The target is a DUF3630 domain-containing protein from Pseudomonas.

Target sequence: MKQLEFEKVGDINSFFPYLCVYFKGESEPFMDVGISEKGVIEFTFYPSKKNVVLSISQWEELSARAQVFLMAELRNKEFE

Starting nanobody, numbered sequentially along the chain: QVQLQESGGGLVQAGGSLRLSCAASERTFRISVMGWFRQGPGKEREFAAAIILSTGSTYYADSVKGRFTISRDNDKNTVYLQMNSLKPDDTAVYYCAAAEFGLDDDGGLRLTDKYWGQGTQVTVSS

Here is the predicted structure of the unmutated complex.
Amino acid sequence: MKQLEFEKVGDINSFFPYLCVYFKGESEPFMDVGISEKGVIEFTFYPSKKNVVLSISQWEELSARAQVFLMAELRNKEFE
Amino acid sequence: QVQLQESGGGLVQAGGSLRLSCAASERTFRISVMGWFRQGPGKEREFAAAIILSTGSTYYADSVKGRFTISRDNDKNTVYLQMNSLKPDDTAVYYCAAAEFGLDDDGGLRLTDKYWGQGTQVTVSS
């Protein structure tokens, strides 16, 4: 399975940035992790001609990175 | 109420190592993630490393990958940050953090509680 890579991207129209997710070696993300105005994690999968296939371990990594991302971003915005 | 107690900071020369510890005051069955953040002079606080308590999986900021290692001792409710090959840019106050997550009525994942330590200073001289 290809390795996942993560890139935080600022969003001028949102209180929070989002976390783009790539398969290593690909130039376009296949999804992002966002935070709603209520502070809730949202996964947005982008339209594609090919199926996106994730292993259970990739899914667990995604969930873990989302938790770390939420912890980091809520800290930076709500308590500074 | 969970309290986090950091230790192990100090002054070290470039290329050196330090090991930070963060002990939680009580069992942390509801804590999902523990980790380390740092804030350098004139900089925003940034993520450094995290460990998922249920799986032991670890995650690092790009700036510390290969040099820092986070680990835990389940029996002592303690996490550690081993910092090797330290650089002057690693100078910062290092904060231990812990988070609990829960679900809202719609099943969305959200932060329900968060805990921070007091911070420990790490200074890396050239």

All structures and outcomes here are computed, with each effect judged by comparing predicted interfaces rather than by experiment.

## F101L and G108A

In the starting binder, our first reference, CDR3's Phe101 rests against target Gln67 and Leu70, while Gly108 grazes target Val40. Should F101L with G108A be considered a gain-of-binding variant?

Prediction: No, it loses binding. No reliable pose emerges. Leucine may cover the target helix less well than an aromatic ring, or the loop may need glycine's flexibility.

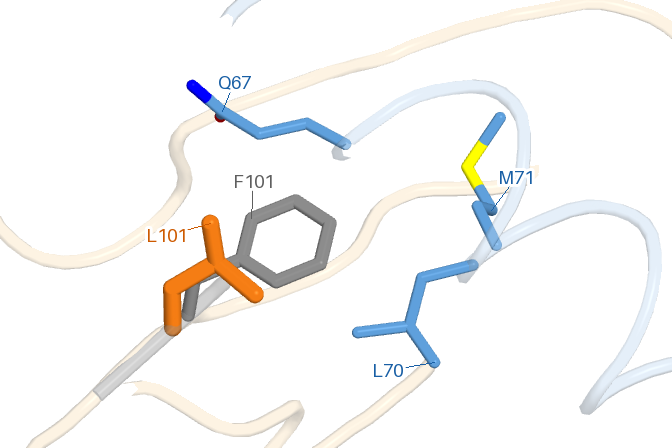
F101L beside target Gln67, Leu70 and Met71, with the old side chain gray, the new one orange and target residues blue. Here and below, any dashes link polar atoms that lie close in one sampled model; a bond that most other predictions lack is treated as absent in the text.

## Y59K and L109Y

Binder Tyr59, in CDR2, lies against target Glu61, Ala64 and Arg65. Binder Leu109 forms a backbone-to-backbone hydrogen bond with target Ile41. If we only have budget for better predicted binders, does Y59K with L109Y qualify?

Prediction: It doesn't; binding goes down. The model cannot place the binder confidently. Lysine brings positive charge near target Arg65 and tyrosine could crowd the backbone pairing, but neither swap is tested alone.

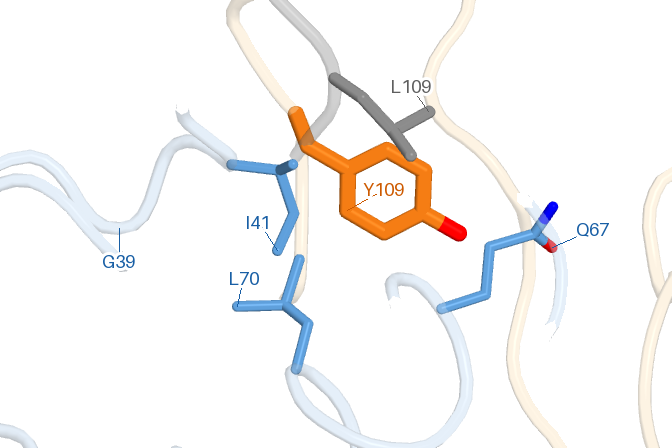
L109Y laid onto the reference pose, near target Gly39, Ile41, Gln67 and Leu70.

## I52L and Y59H

Binder Ile52 touches target Ala64, which Tyr59 also contacts along with Glu61 and Arg65. Is predicted binding impaired by I52L and Y59H?

Prediction: No, it's roughly preserved. Leu52 and His59 both meet target Ala64, with position 59 giving up its other partners. Binder Lys114 gains a hydrogen bond to the backbone of target Met71, which may offset the loss. The reference stays.

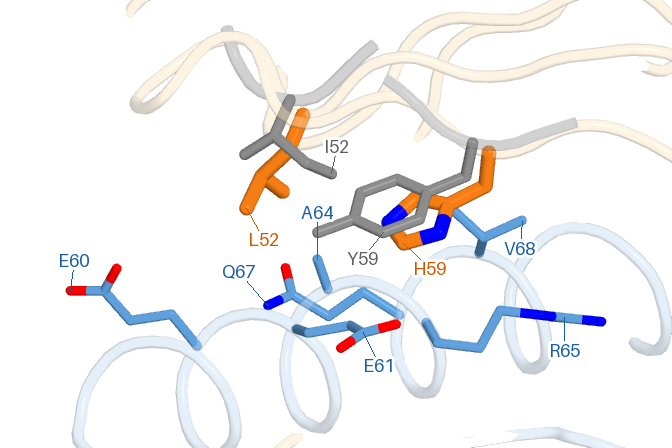
Y59H and I52L around target Glu61, Ala64 and Arg65.

## F101M and L109E

Binder Phe101 covers target Gln67 and Leu70, and Leu109 pairs with the backbone of target Ile41. Does modelled binding survive F101M and L109E intact?

Prediction: No, it weakens. There is no trustworthy pose. Glutamate can offer the same backbone bond, but its charge may sit poorly beside nonpolar Ile41, and methionine lacks phenylalanine's flat face.

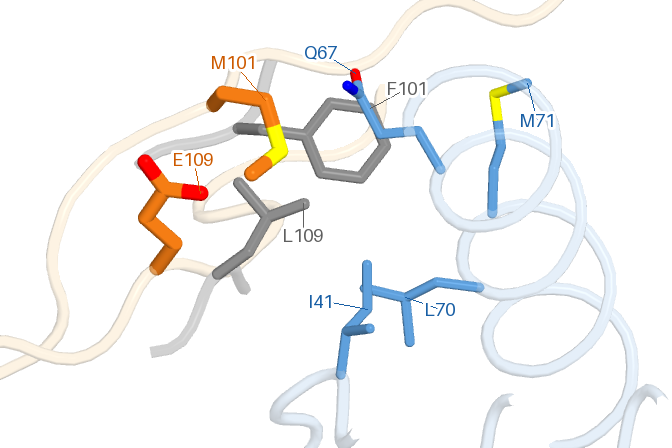
L109E and F101M near target Ile41, Gln67, Leu70 and Met71.

## Y59F and F101G

Binder Tyr59 meets the target helix around Ala64, and Phe101 meets it at Gln67 and Leu70. Hypothetically, would Y59F with F101G make binding worse or better?

Prediction: Worse. The binder's placement becomes uncertain. Removing the whole side chain at 101 seems a likelier cause than removing a hydroxyl at 59, though the effects cannot be separated.

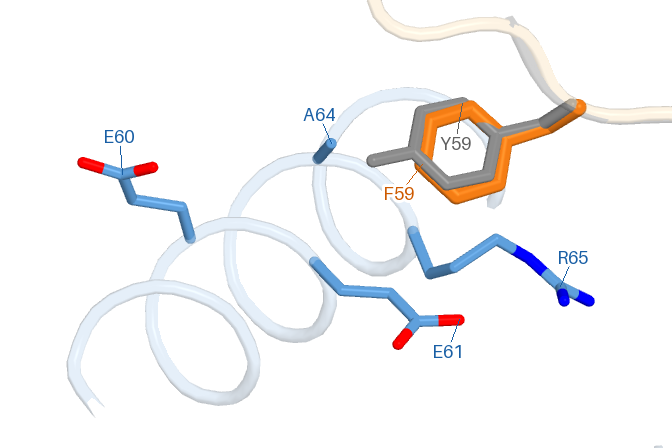
Y59F overlaid on the reference pose, beside target Glu61, Ala64 and Arg65.

## I31F, A99F and K114Y

Binder Ala99 sits against target Met71, while Ile31 and Lys114 have no steady partners in the reference. Would you expect I31F, A99F and K114Y to destabilise the complex?

Prediction: Yes, the complex is likely destabilised. No convincing pose appears. Phenylalanine may be too large for the space by target Met71, although the other swaps could contribute.

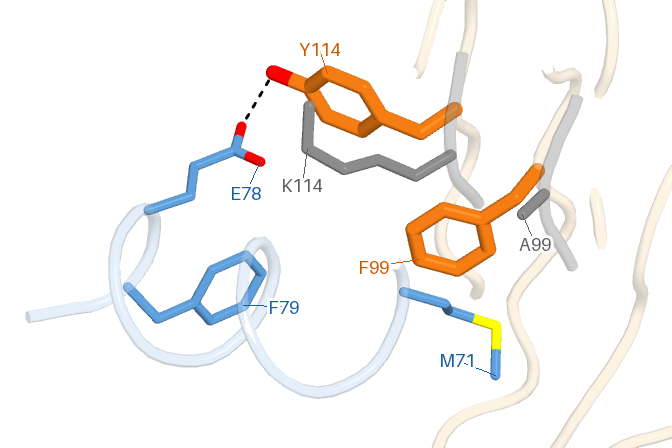
K114Y and A99F near target Met71, Glu78 and Phe79.

## Y59H and K114R

Binder Tyr59 contacts target Glu61, Ala64 and Arg65, whereas Lys114 has no lasting hold. Does Y59H with K114R count as a predicted gain-of-binding variant?

Prediction: Yes, it gains binding. His59 keeps target Glu61 and Ala64. Arg114 leans on target Met71 and hydrogen-bonds to the backbones of Met71 and Leu74, while binder Arg45 is no longer close to the like-charged target Arg75.

Arginine's several hydrogen-bond donors suit backbone carbonyls. Since Y59H appeared earlier in a neutral pair, K114R plausibly drives the gain. This variant becomes the reference.

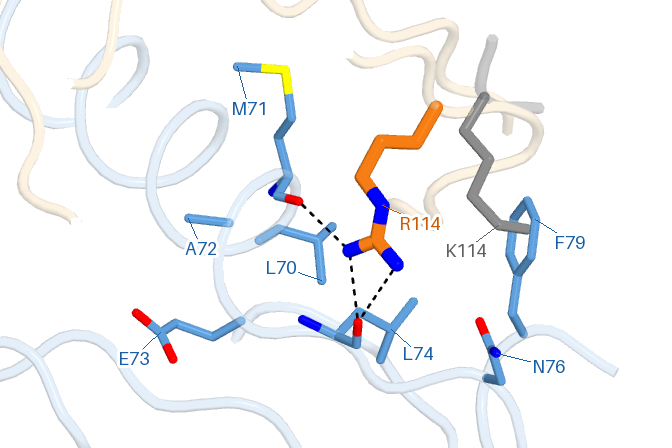
K114R among target Met71, Leu74 and Asn76.

## A50I and R110K

Binder Ala50 now only skims target Val68, and Arg110 brushes target Gly39, Val40 and Leu70. Does A50I with R110K earn a place in a budget reserved for predicted improvements?

Prediction: It qualifies; binding goes up. Ile50 settles against target Val68, and Lys110 against Val40. Binder Val33 shifts from target Gln67 to Met71, while Ile52 loses target Ala64 and Ala97 loses Met71. Fuller hydrophobic contact with Val68 may explain the gain, but both swaps enter the reference together.

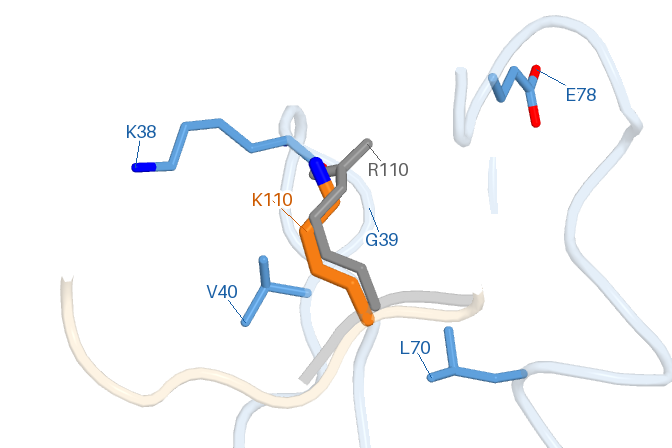
R110K near target Gly39, Val40 and Leu70.

## K110R, L111I and R114Y

Binder Lys110 touches target Val40, and Leu111 nestles among target Leu70, Met71, Leu74 and Phe79. Binder Arg114 rests on target Met71 and hydrogen-bonds to Asn76 and the Met71 and Leu74 backbones. Do K110R, L111I and R114Y impair modelled binding?

Prediction: Not at all; it's greatly enhanced. Arg110 keeps target Val40, and Ile111 keeps the hydrophobic patch apart from Phe79. Tyr114 lies against target Leu74 and Glu78, hydrogen-bonding to the latter. Binder Arg45 bonds to the backbone of target Ala72 and presses against Arg75 despite their like charges, while Phe101 loses target Leu70.

Tyrosine offers a ring and a polar tip, which seems to suit this mixed surface. Yet it also appeared in an earlier losing variant, and no swap is isolated here. All three carry forward into the new reference.

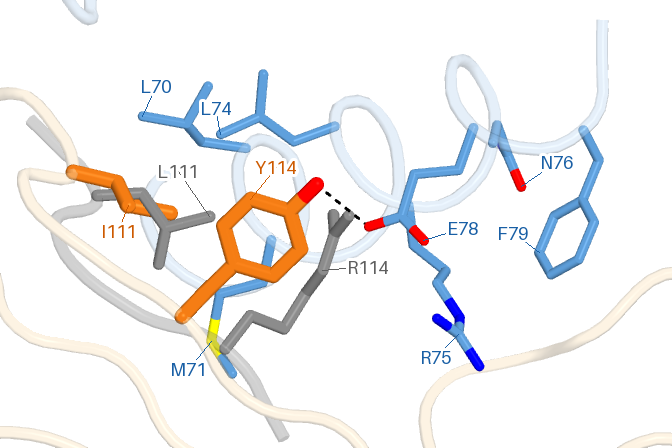
R114Y and L111I by target Leu70, Met71, Leu74 and Glu78.

## I50A and L109M

Binder Ile50 contacts target Val68, and Leu109 touches target Gln67 while pairing with Ile41. Does predicted binding come through I50A and L109M intact?

Prediction: No, it weakens sharply. The pose is unreliable. Shrinking position 50 probably sacrifices contact with target Val68, and flexible methionine may support the backbone pairing less well.

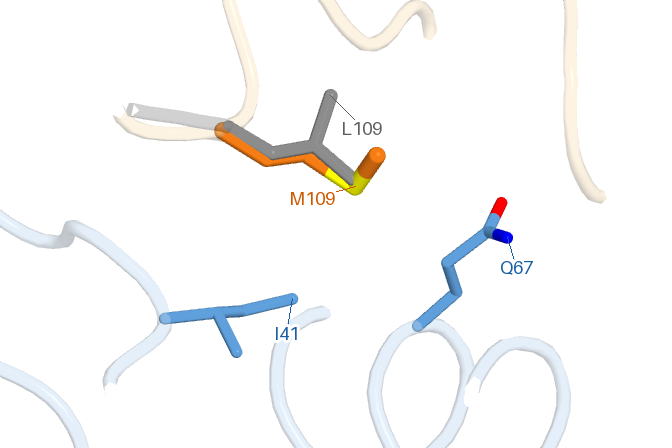
L109M beside target Ile41 and Gln67.

## V33M and I111L

Binder Val33, in CDR1, just reaches target Gln67 and Met71, while Ile111 sits on target Leu70, Met71 and Leu74. Would V33M with I111L be expected to bind worse or better?

Prediction: Much worse. Met33 engages target Gln67, Val68 and Met71, and Leu111 keeps the same partners. Binder Ala97 and Tyr114 also gain contacts. However, binder Arg45 loses its hydrogen bonds to target Ala72 and Asn76, and Phe101 loses target Met71. The added bulk may shift the binder off better interactions.

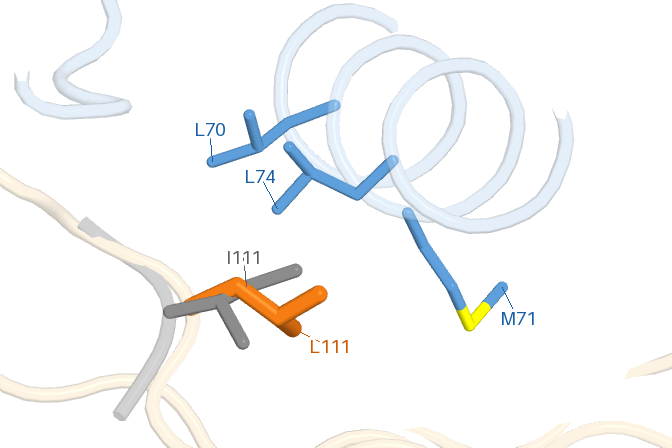
I111L against target Leu70, Met71 and Leu74.

## A98D and F101N

Binder Ala98 lightly touches target Met71, and Phe101 covers target Gln67 and Met71. Would you expect A98D and F101N to destabilise the complex?

Prediction: Yes, it is likely destabilised severely. The model finds no dependable pose. Both swaps put polar groups near greasy Met71, where shedding water is probably costly.

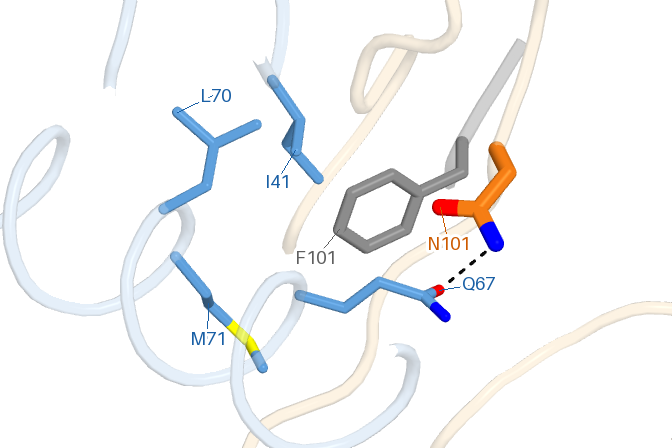
F101N near target Ile41, Gln67, Leu70 and Met71.

## V33L, G108E and Y114R

Binder Val33 grazes target Gln67 and Met71, and Gly108 grazes Val40. Binder Tyr114 rests on target Leu74 and bonds to Glu78. Should V33L with G108E and Y114R be considered a predicted gain?

Prediction: No, it loses a great deal of binding. Its placement is uncertain. Arg114 served in earlier references, so the cause may be giving up tyrosine's contacts, enlarging positions 33 and 108, or both.

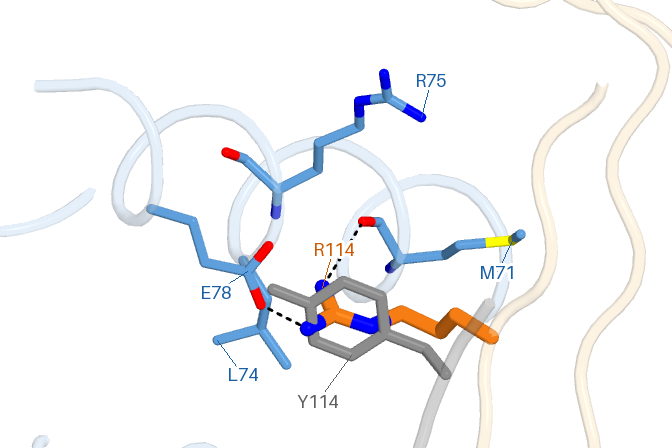
Y114R near target Met71, Leu74, Arg75 and Glu78.

## I52V and G108L

Binder Ile52 makes slight contact with target Ala64 and Gln67, as Gly108 does with target Val40. With funds only for predicted improvements, does I52V with G108L qualify?

Prediction: It doesn't; binding drops steeply. Val52 still skims target Ala64, and Leu108 gains contact with Val40. Binder Phe101 trades target Met71 for Leu70, and Leu109 loses target Gln67. Replacing glycine may reshape CDR3, though these modest shifts don't fully explain the drop.

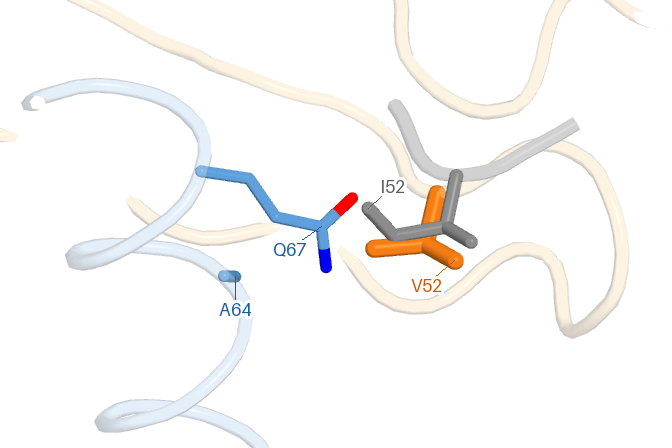
I52V beside target Ala64 and Gln67.

## I50D, R110E and Y114L

Binder Ile50 meets target Val68, Arg110 meets target Val40, and Tyr114 holds target Leu74 and Glu78. Is modelled binding impaired by I50D, R110E and Y114L?

Prediction: Yes, heavily impaired. No pose can be trusted. The swaps put acids beside nonpolar valines and remove tyrosine's hydrogen bond, and any of these could be costly.

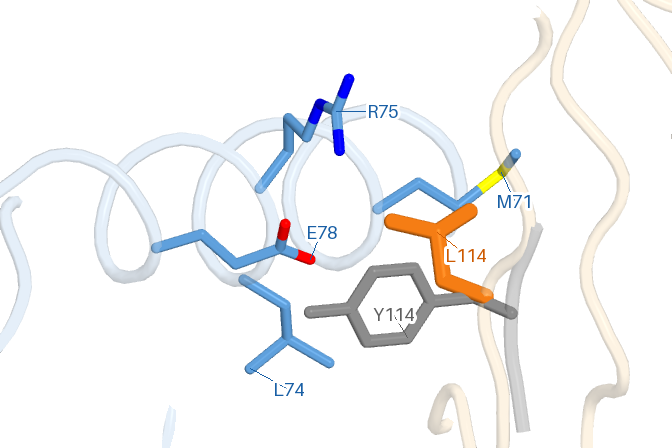
Y114L superimposed on the reference pose, near target Met71, Leu74, Arg75 and Glu78.

## D104I and Y114F

Binder Asp104 only brushes target Val40, while Tyr114 lies against target Leu74 and hydrogen-bonds to Glu78. Does predicted binding survive D104I and Y114F?

Prediction: No, it weakens greatly. The model settles on no clear pose. Phenylalanine lacks the hydroxyl that can bond to Glu78, but losing Asp104 could also disturb the loop.

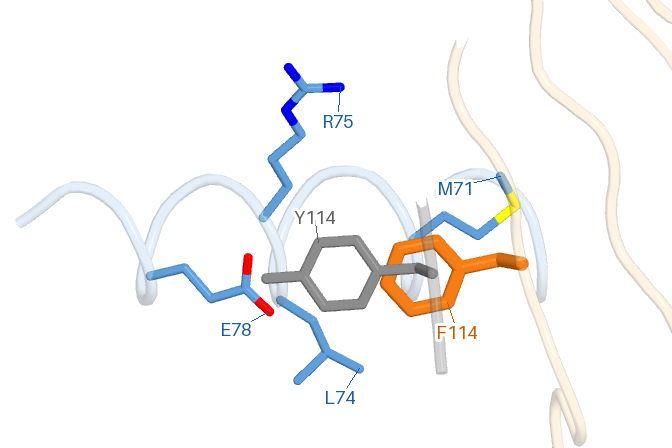
Y114F by target Met71, Leu74, Arg75 and Glu78.

## What this target wants

The best design carries A50I, Y59H, L111I and K114Y. It is predicted to bind far better than the start, with a moderately confident interface.

Final sequence: QVQLQESGGGLVQAGGSLRLSCAASERTFRISVMGWFRQGPGKEREFAAIIILSTGSTHYADSVKGRFTISRDNDKNTVYLQMNSLKPDDTAVYYCAAAEFGLDDDGGLRITDYYWGQGTQVTVSS

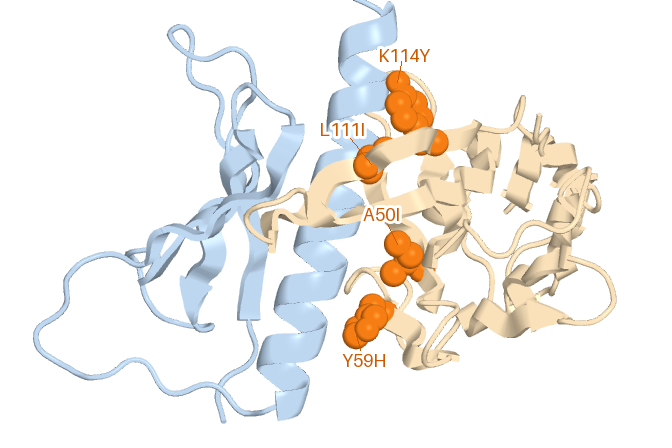
The final complex, with the target pale blue, the binder pale orange and side chains that differ from the start as orange spheres.

The predictions favor hydrophobic cover along the target's helical face. Binder Ile50 and framework Phe37 and Phe47 meet target Val68. Small Ala99 and aromatic Phe101 meet target Met71, and branched Ile111 contacts Leu70, Met71 and Leu74.

Around that core, they favor side chains that can both pack and hydrogen-bond: binder Tyr114 at target Leu74 and Glu78, Arg45 at Ala72, Arg75 and Asn76, and His59 resting on Glu61 and Ala64. Binder Leu109 pairs with the backbone of target Ile41, a long basic residue at 110 touches Val40, and binder Glu44 forms a salt bridge with target Lys8.

The predictions disfavor variants that replace binder Phe101, Gly108 or Leu109, enlarge positions 33 or 99, or put acids against the target's nonpolar residues. Because swaps always came in groups, each of these is a caution rather than an isolated effect.